Substitutions in a minibinder against a Streptomyces HEPN domain-containing protein

The target is a HEPN domain-containing protein from Streptomyces, possibly represented here by a single domain. Its binding site lies on helices and mixes charged, polar and nonpolar side chains, with arginine especially common. The binder is a helical miniprotein of 72 residues.

Target sequence: MRETSRPSNVALGHITLGGSLYEDPQTPQDWEDVALERRSDAVELRRAERHVACLYYLGFTAECFAKALCVARGRTVPRGRDGHNVLVILEQAGFSPQVLPQEVRSFLADRDVALRYQPVLPEDVKIEDEIRAANRFVSWCTTQLRRRSRTHSTGARRRNAP

Starting binder sequence: SLRAEAKAIFRRVVSAPPADLESLRRPASDLADRLAESDDDDDDEARVIVFDASFGIKNPGLIRDIYRDLWD

Predicted complex (target, then binder):
Amino acid sequence: MRETSRPSNVALGHITLGGSLYEDPQTPQDWEDVALERRSDAVELRRAERHVACLYYLGFTAECFAKALCVARGRTVPRGRDGHNVLVILEQAGFSPQVLPQEVRSFLADRDVALRYQPVLPEDVKIEDEIRAANRFVSWCTTQLRRRSRTHSTGARRRNAP
Amino acid sequence: SLRAEAKAIFRRVVSAPPADLESLRRPASDLADRLAESDDDDDDEARVIVFDASFGIKNPGLIRDIYRDLWD
Repeated sequence: MRETSRPSNVALGHITLGGSLYEDPQTPQDWEDVALERRSDAVELRRAERHVACLYYLGFTAECFAKALCVARGRTVPRGRDGHNVLVILEQAGFSPQVLPQEVRSFLADRDVALRYQPVLPEDVKIEDEIRAANRFVSWCTTQLRRRSRTHSTGARRRNAP
Repeated sequence: SLRAEAKAIFRRVVSAPPADLESLRRPASDLADRLAESDDDDDDEARVIVFDASFGIKNPGLIRDIYRDLWD
């Protein structure tokens, strides 16, 4: 049996055996924070007219929000190939994709990591339509996350009449 | 209406100086909570508007340059 040591990365607070330098996000808020950073990146890329990269980062945004929902509902986050399939991630979180409008489902179904190897978008892909669908998905996700995190306190805080 | 409230906040986000944006954080969050309590699909546009407003508060300038007239 032979073991390979990687001391420089191990000294960063955990032991990795030839694996990743980075741990996955742990909480729903951690996943949401990553998703929002990727959305900020996508908006900057749209401003620079980098449409392929913009759409690719909107895919990361969607993926991370779906993973936030998994964690918020106490479900295992899919890994490997399924960890990039937003529809599979949503089903793992306990949501039927059919609760989403068709244009949102189409956006989610078309998230393919091979997009990163394309120099331009196909002519039938309109970045403004993709951004709109992504925004609808993200707003739906944040609504689900807010419902879970505020259910026990929402009514009491708003009461002002006996 | 919730849509009109969301549009009003968004317009302030895209037009206000960056130093004034923090004052909009609580109104936007409170509106998002009210929208989360609704199951009405007719509120979906307002939910997107309030998300964009909240995002712009956290990221001054990003929404303004591309999406200034998005919800006019």

All structures and binding outcomes here are computed estimates, and none has been measured.

In the starting model, binder helix 2 and the following loop lie against target R146 and R147. Helix 3 places F51 among target L36, R39, V138 and T142, and helix 4 lies along target S40, V43, E44 and R47. Each trial modifies the working design, the best so far, and is compared with it. Substitutions are always in the binder. The chains share several residue labels, so target residues are identified as such.

Trial 1. K58→R replaces a helix 3 lysine that only grazes target L36. The variant shows better predicted binding and becomes the working design. R58 forms a salt bridge with target D33, plausibly because its broad guanidinium group pairs readily with a carboxylate. The binder also shifts, bringing its D44 against target R136 and S139, so the gain may extend beyond the substituted position.

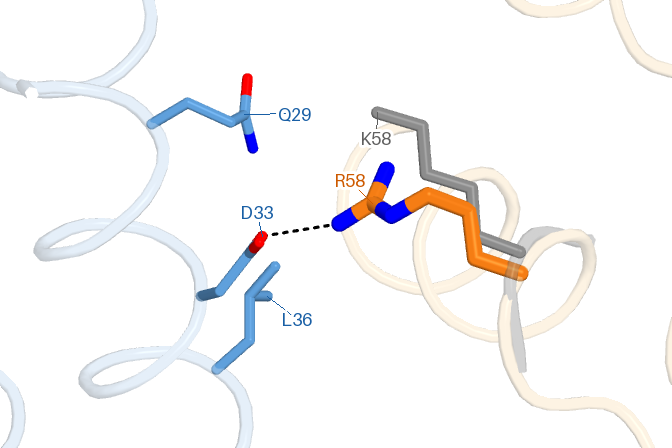
K58→R with target Q29, D33 and L36, showing the old side chain in gray, the new one in orange and target residues in blue. Here and below, any dashes link polar atoms that lie close in one sampled model; the text counts only contacts that most of the models share.

Trial 2. W71→Y changes a loop residue near the C-terminus that brushes target R39 and N135. Predicted affinity is maintained, and the working design is kept. Y71 has no persistent target contact, and binder D44 and R47 lose their hydrogen bonds to target S139. The tryptophan's marginal contacts appear to contribute little.

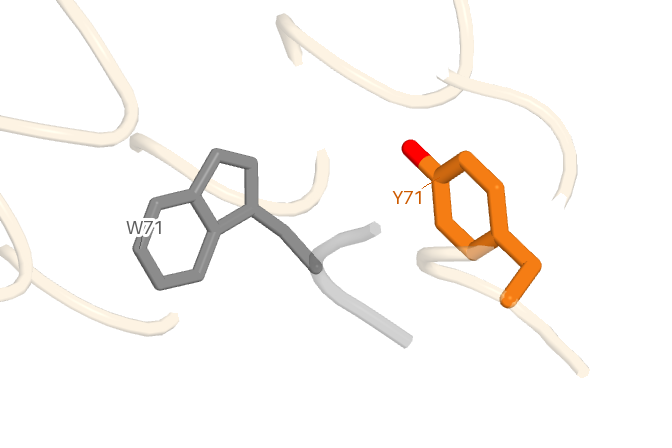
W71→Y, with no target residue near enough to draw.

Trial 3. A36→Q/D44→S/R47→K alters helices 2 and 3. Binder A36 rests on target R146 and makes a backbone hydrogen bond to target R147. Binder D44 pairs with target R136 and bonds to target S139, while binder R47 hydrogen-bonds to target S139 and T143. With these substitutions, the complex is predicted to be much less stable, and the variant is dropped. No reliable binding arrangement emerges. Disturbing this much of the interface at once is a likely cause, but the individual effects cannot be separated.

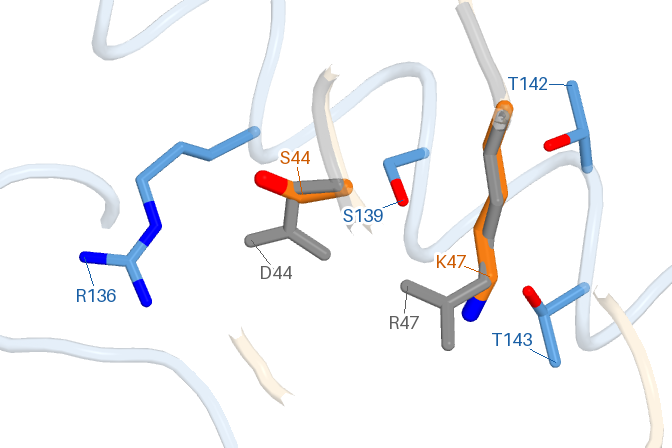
D44→S and R47→K with target R136, S139, T142 and T143.

Trial 4. S38→E/D44→P/Y67→A/D69→A spans the loop after helix 2 and both later helices. S38 grazes target R147, D44 engages target R136 and S139, Y67 lies on target S40 and V43, and D69 pairs with target R47. The combination is expected to lower affinity sharply and is discarded. The model cannot place the variant with any certainty. Lost acidic groups, a lost aromatic ring and a proline within helix 3 could all contribute.

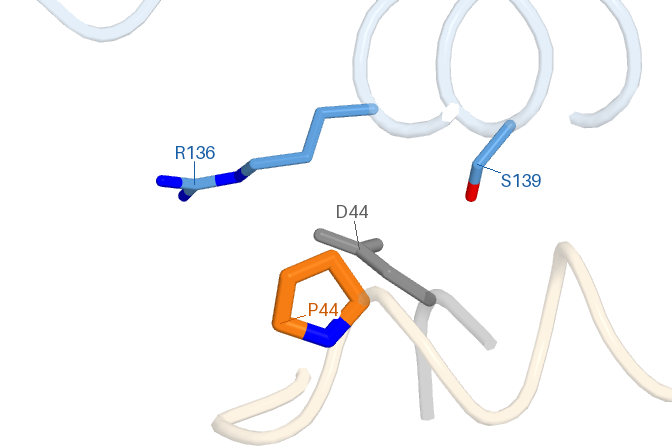
D44→P with target R136 and S139.

Trial 5. S23→A/P60→R changes a residue in helix 2 and another in the loop before helix 4, neither in regular contact with the target. When the pair is introduced, predicted binding declines, so the working design stands. Neither new residue engages the target, but the binder shifts and its R47 approaches the like-charged target R147. An indirect effect is possible, although the same approach occurs without penalty in trial 2, so the contacts offer no clear explanation.

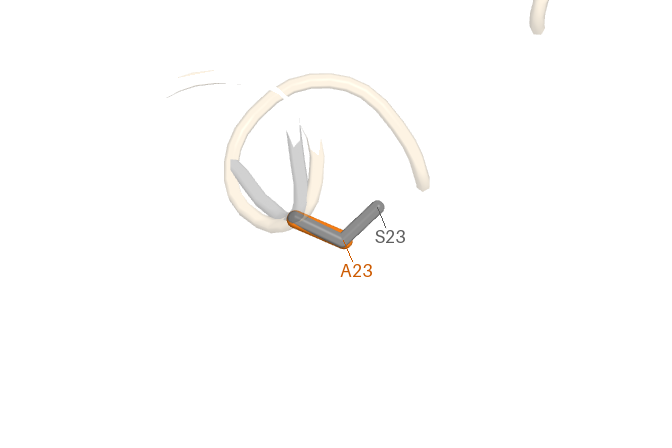
S23→A, with no target residue within drawing range.

Trial 6. E37→D/D41→P/I63→L modifies helices 2, 3 and 4. Binder E37 lightly touches target R147 and R150, D41 forms a salt bridge with target R136, and I63 has no lasting contact. The variant is predicted to be a better binder and becomes the working design. D37 now pairs with target R150, which also gains a backbone hydrogen bond with binder D33. P41 gives up the salt bridge, and L63 remains clear of the target. The shorter acid may be better placed for target R150, but no variant isolates it.

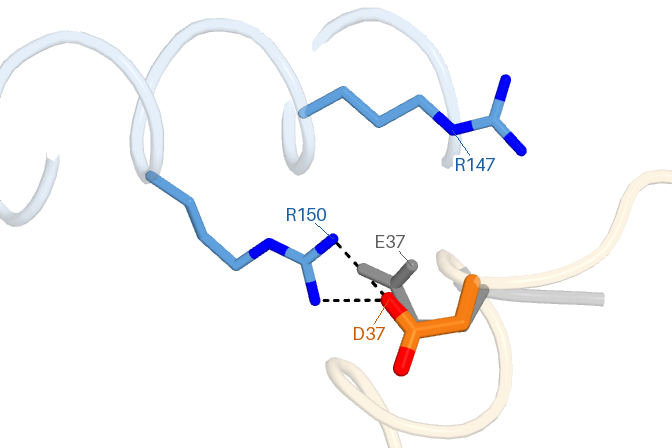
E37→D with target R147 and R150.

Trial 7. A32→E replaces a helix 2 alanine that sits against target R146. The variant shows much poorer predicted binding and is rejected. E32 keeps that packing and adds a salt bridge to the same arginine, but the binder moves, and its D44 and R47 lose their hydrogen bonds to target S139. Trial 2 tolerates those losses, so they are not a sufficient explanation. Another acid beside binder D33 may be hard to accommodate, and a new salt bridge evidently does not guarantee a predicted gain.

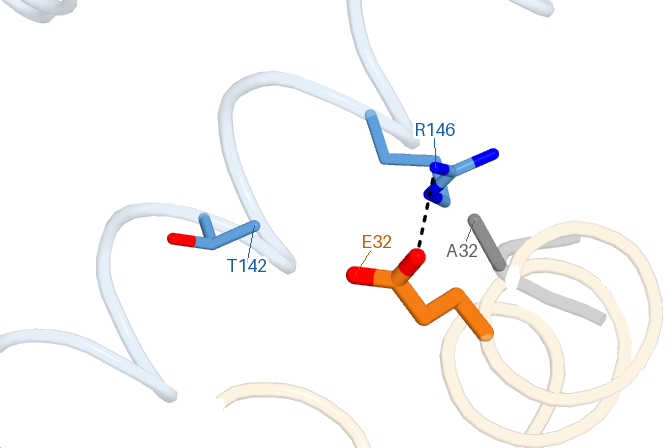
A32→E with target T142 and R146.

Trial 8. F55→N removes a helix 3 aromatic ring that lies across target D33, L36 and E37. Predicted affinity is essentially unchanged, and the substitution is not carried forward. N55 retains contact with target L36, and binder N59 gains a hydrogen bond to target E37. The ring appears dispensable, perhaps because a partly acidic surface offers a hydrophobic group little benefit.

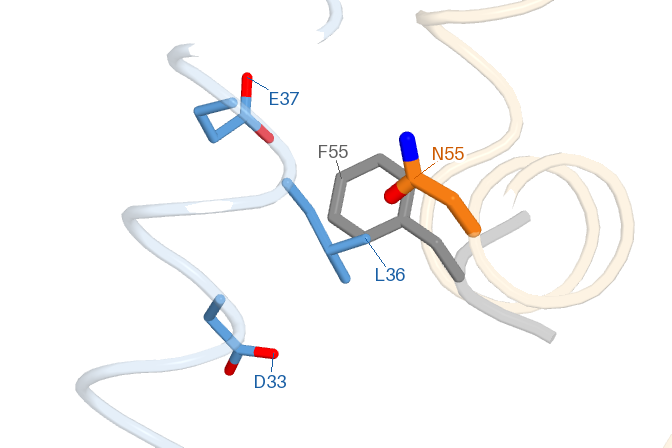
F55→N with target D33, L36 and E37.

Trial 9. A36→V enlarges the helix 2 alanine that contacts target R146 and shares a backbone hydrogen bond with target R147. The resulting complex is predicted to be far less stable, and the alanine stays. V36 preserves the hydrogen bond and packs against both arginines, while binder V48 loses target V138 and binder L70 loses target V43. A branched side chain, which also suits helices less well, may crowd this close approach and loosen packing elsewhere.

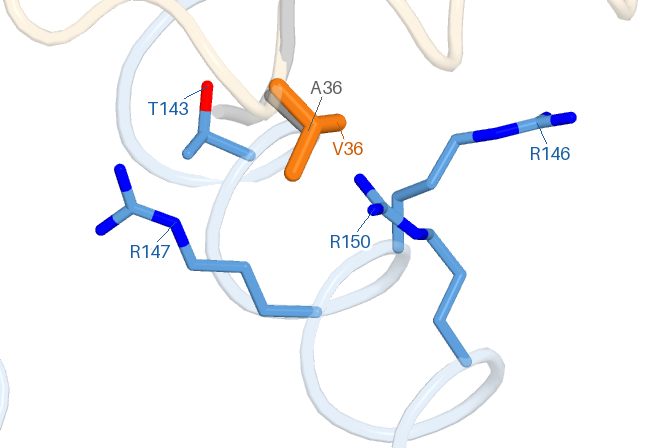
A36→V with target T143, R146, R147 and R150.

Trial 10. L70→F changes the C-terminal loop residue that rests on target V43. It is expected to lower affinity and is not adopted. F70 touches the same valine, and no other contact changes. The ring may fit less well than leucine, but the contacts do not account for the decline.

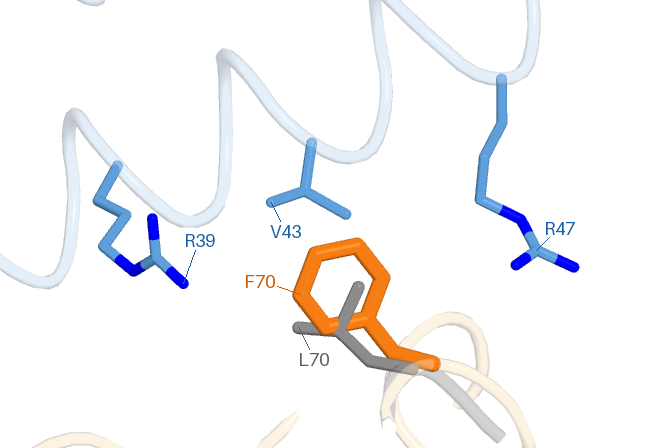
L70→F with target R39, V43 and R47.

Trial 11. E22→A/S23→A/R58→P changes two helix 2 residues that lie clear of the target, along with the arginine that touches target Q29 and pairs with target D33. Predicted binding declines steeply, and the working design is retained. No dependable model of the complex is obtained. Proline is the most plausible cause, since it removes the salt bridge and can distort helix 3, although it is not tested alone.

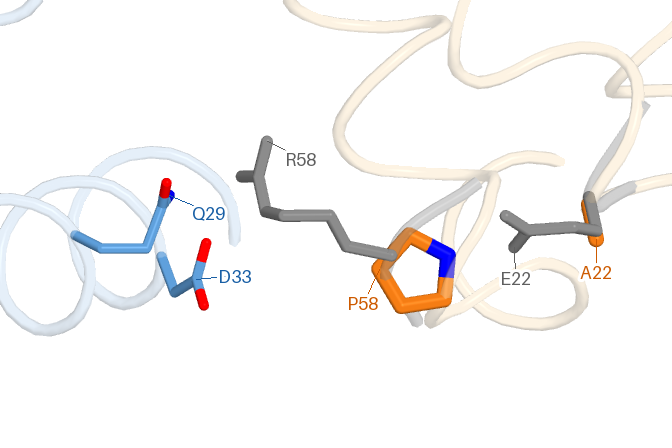
R58→P and E22→A with target Q29 and D33.

Trial 12. A32→Q/D43→L/F55→A/L62→G involves helices 2, 3 and 4. A32 contacts target R146, D43 has no regular partner, F55 covers target D33, L36 and E37, and L62 grazes target E37. The variant is predicted to bind better and becomes the working design. Q32 still lies against target R146 and A55 against target L36, while L43 and G62 make no sustained contact. The source of the gain is unresolved. The result does agree with the ring at 55 being dispensable, and it suggests that charge matters more than size in the penalty for glutamate at 32.

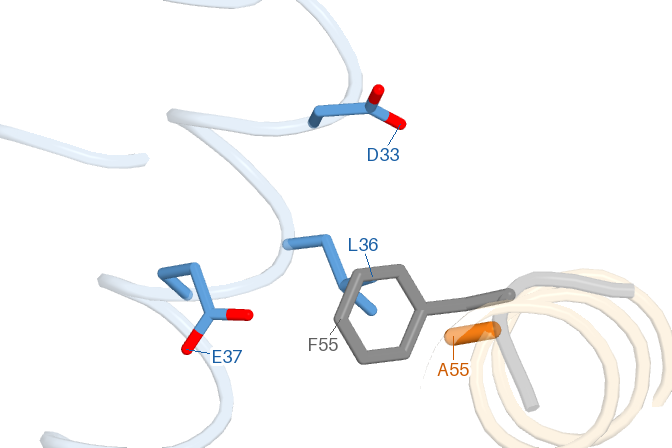
F55→A with target D33, L36 and E37.

Trial 13. R58→Y replaces the helix 3 arginine paired with target D33. The variant shows poorer predicted binding and is set aside. Y58 merely brushes target R159, and some packing elsewhere rearranges. An uncharged ring cannot replace the salt bridge, which, together with trial 1, suggests that this pairing is useful.

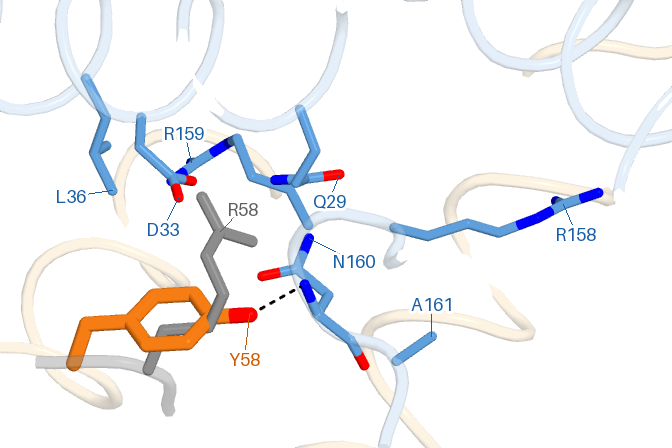
R58→Y with target Q29, D33, L36, R158, R159, N160 and A161.

Trial 14. R47→S shortens the helix 3 arginine that lies along target S139 and hydrogen-bonds to target S139 and T143. Predicted affinity decreases greatly, so the arginine remains. S47 keeps its interactions with target S139 but loses target T143. Binder V48 also loses target S139, and binder I66 loses target S40. The position probably benefits from a long polar side chain able to span both hydroxyl groups.

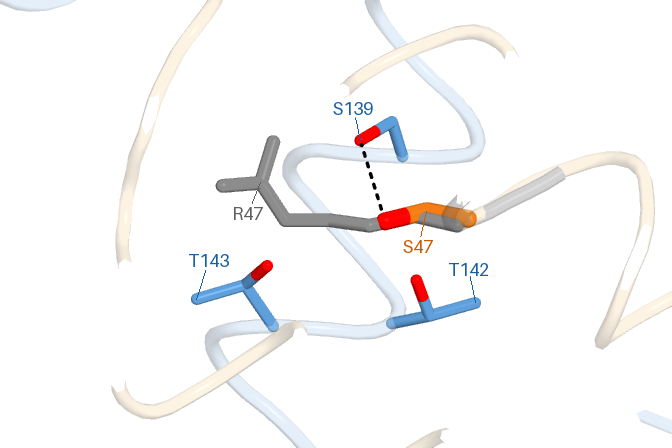
R47→S with target S139, T142 and T143.

Trial 15. D33→T/R47→M/L63→I/I66→D affects helices 2, 3 and 4. Binder D33 engages target R146 and R150, and binder R47 bonds to target S139 and T143. L63 now touches target L36, and I66 lies on target S40, V43 and E44, with a backbone hydrogen bond to target R47. The complex is predicted to be much less stable, and the variant is discarded. T33 loses the salt bridge, M47 packs without hydrogen bonding, I63 leaves the target, and D66 keeps only the backbone bond. Polar and nonpolar losses probably combine, in unknown proportions.

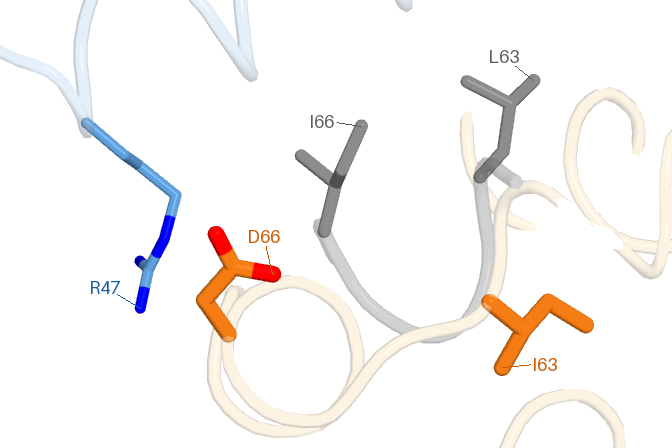
I66→D and L63→I with target R47.

Trial 16. R47→V/Y67→T/L70→W replaces the binder's partner for target S139 and T143, the helix 4 tyrosine on target S40, and the loop leucine on target V43. The set is expected to lower affinity substantially and is not kept. V47 touches target S139 without hydrogen bonding, T67 scarcely reaches target S40, and W70 extends from target V43 to I131. Trials 10 and 14 make positions 70 and 47 both plausible contributors.

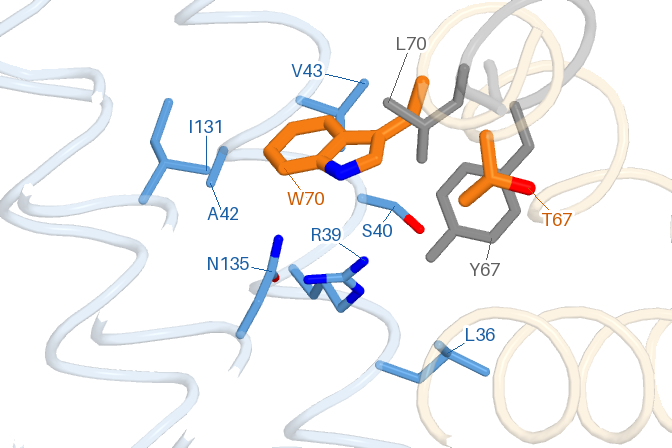
L70→W and Y67→T with target L36, R39, S40, A42, V43, I131 and N135.

Trial 17. Q32→I/D33→R/R58→L changes the binder glutamine against target R146, the aspartate engaging target R146 and R150, and the arginine paired with target D33. Predicted binding falls markedly, and the working design stands. I32 preserves the packing, but R33 and L58 make only glancing contacts, and binder S29 loses its hydrogen bonds to target R146. The lost salt bridges and a positive charge facing target arginines are likely causes, though their shares are unknown.

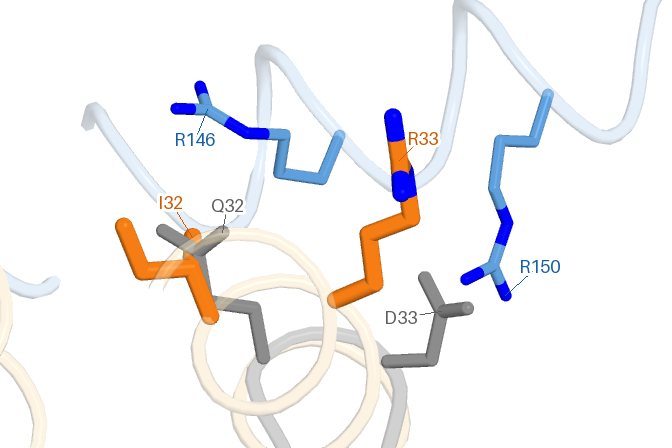
D33→R and Q32→I with target R146 and R150.

Trial 18. G56→I/P60→G changes a residue in helix 3 and another in the following loop, neither with a persistent target contact. The variant is predicted to be a better binder and becomes the working design. The new residues also stay clear of the target, so contacts do not explain the gain. Replacing glycine may steady the helix, or the loop may turn more easily, but neither substitution is tested separately.

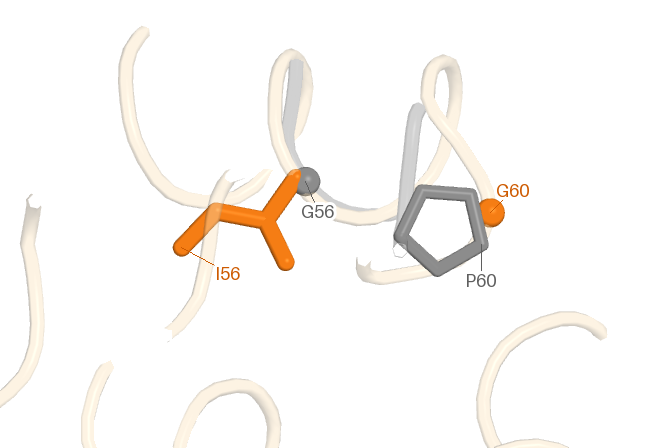
G56→I and P60→G, with no target residue close enough to appear.

Trial 19. S38→Q/F51→W changes a loop serine that grazes target R147 and the helix 3 phenylalanine seated among target E32, L36, R39, F65, V138 and T142. The variant shows unchanged predicted binding and is not carried forward. Q38 remains peripheral. W51 gains a hydrogen bond to target E32 and packing with target A35, but loses target R39 and V138. The pocket seems to accept the larger ring, with gains and losses roughly balanced.

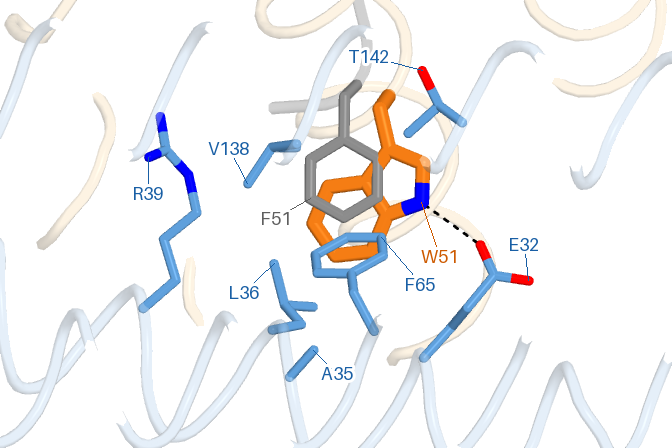
F51→W with target E32, A35, L36, R39, F65, V138 and T142.

The best design overall is that of trial 18, carrying A32→Q/E37→D/D41→P/D43→L/F55→A/G56→I/K58→R/P60→G/L62→G/I63→L. It is predicted to bind far better than the starting design, and its interface is modelled with confidence.

Final binder sequence: SLRAEAKAIFRRVVSAPPADLESLRRPASDLQDRLADSDDPDLDEARVIVFDASAIIRNGGGLRDIYRDLWD

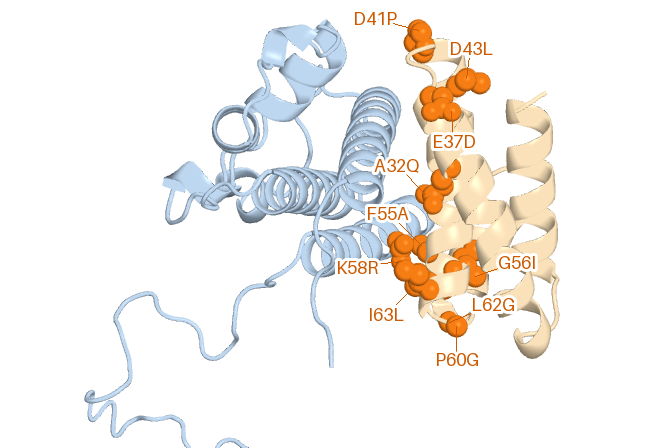
The final complex, with the target in pale blue, the binder in pale orange and side chains that differ from the start as orange spheres.

For this target, the predictions favor a binder that surrounds an aromatic anchor with well-placed charges. Binder F51 fills the pocket around target L36, F65, V138 and T142, where tryptophan also appears tolerated. Binder V48 packs nearby, and I66, Y67 and L70 cover target V43 and its neighbors. Aspartates at binder positions 33, 37, 39, 44 and 52 meet target R146, R150, R147, R136 and R39, respectively, although none is tested alone. Single substitutions give firmer support to arginine at binder 58, facing target D33, arginine at binder 47, beside target S139 and T143, and a small alanine at binder 36. Neutral glutamine suits binder 32, against target R146, and position 55 needs no large side chain.

The predictions argue against glutamate at binder 32, valine at 36, phenylalanine at 70 and the loss of either arginine at 47 or 58. On the weaker evidence of combined substitutions, they also disfavor proline at binder 44 or 58, removal of the acid at 33, and replacement of the packing side chains at 66 and 67.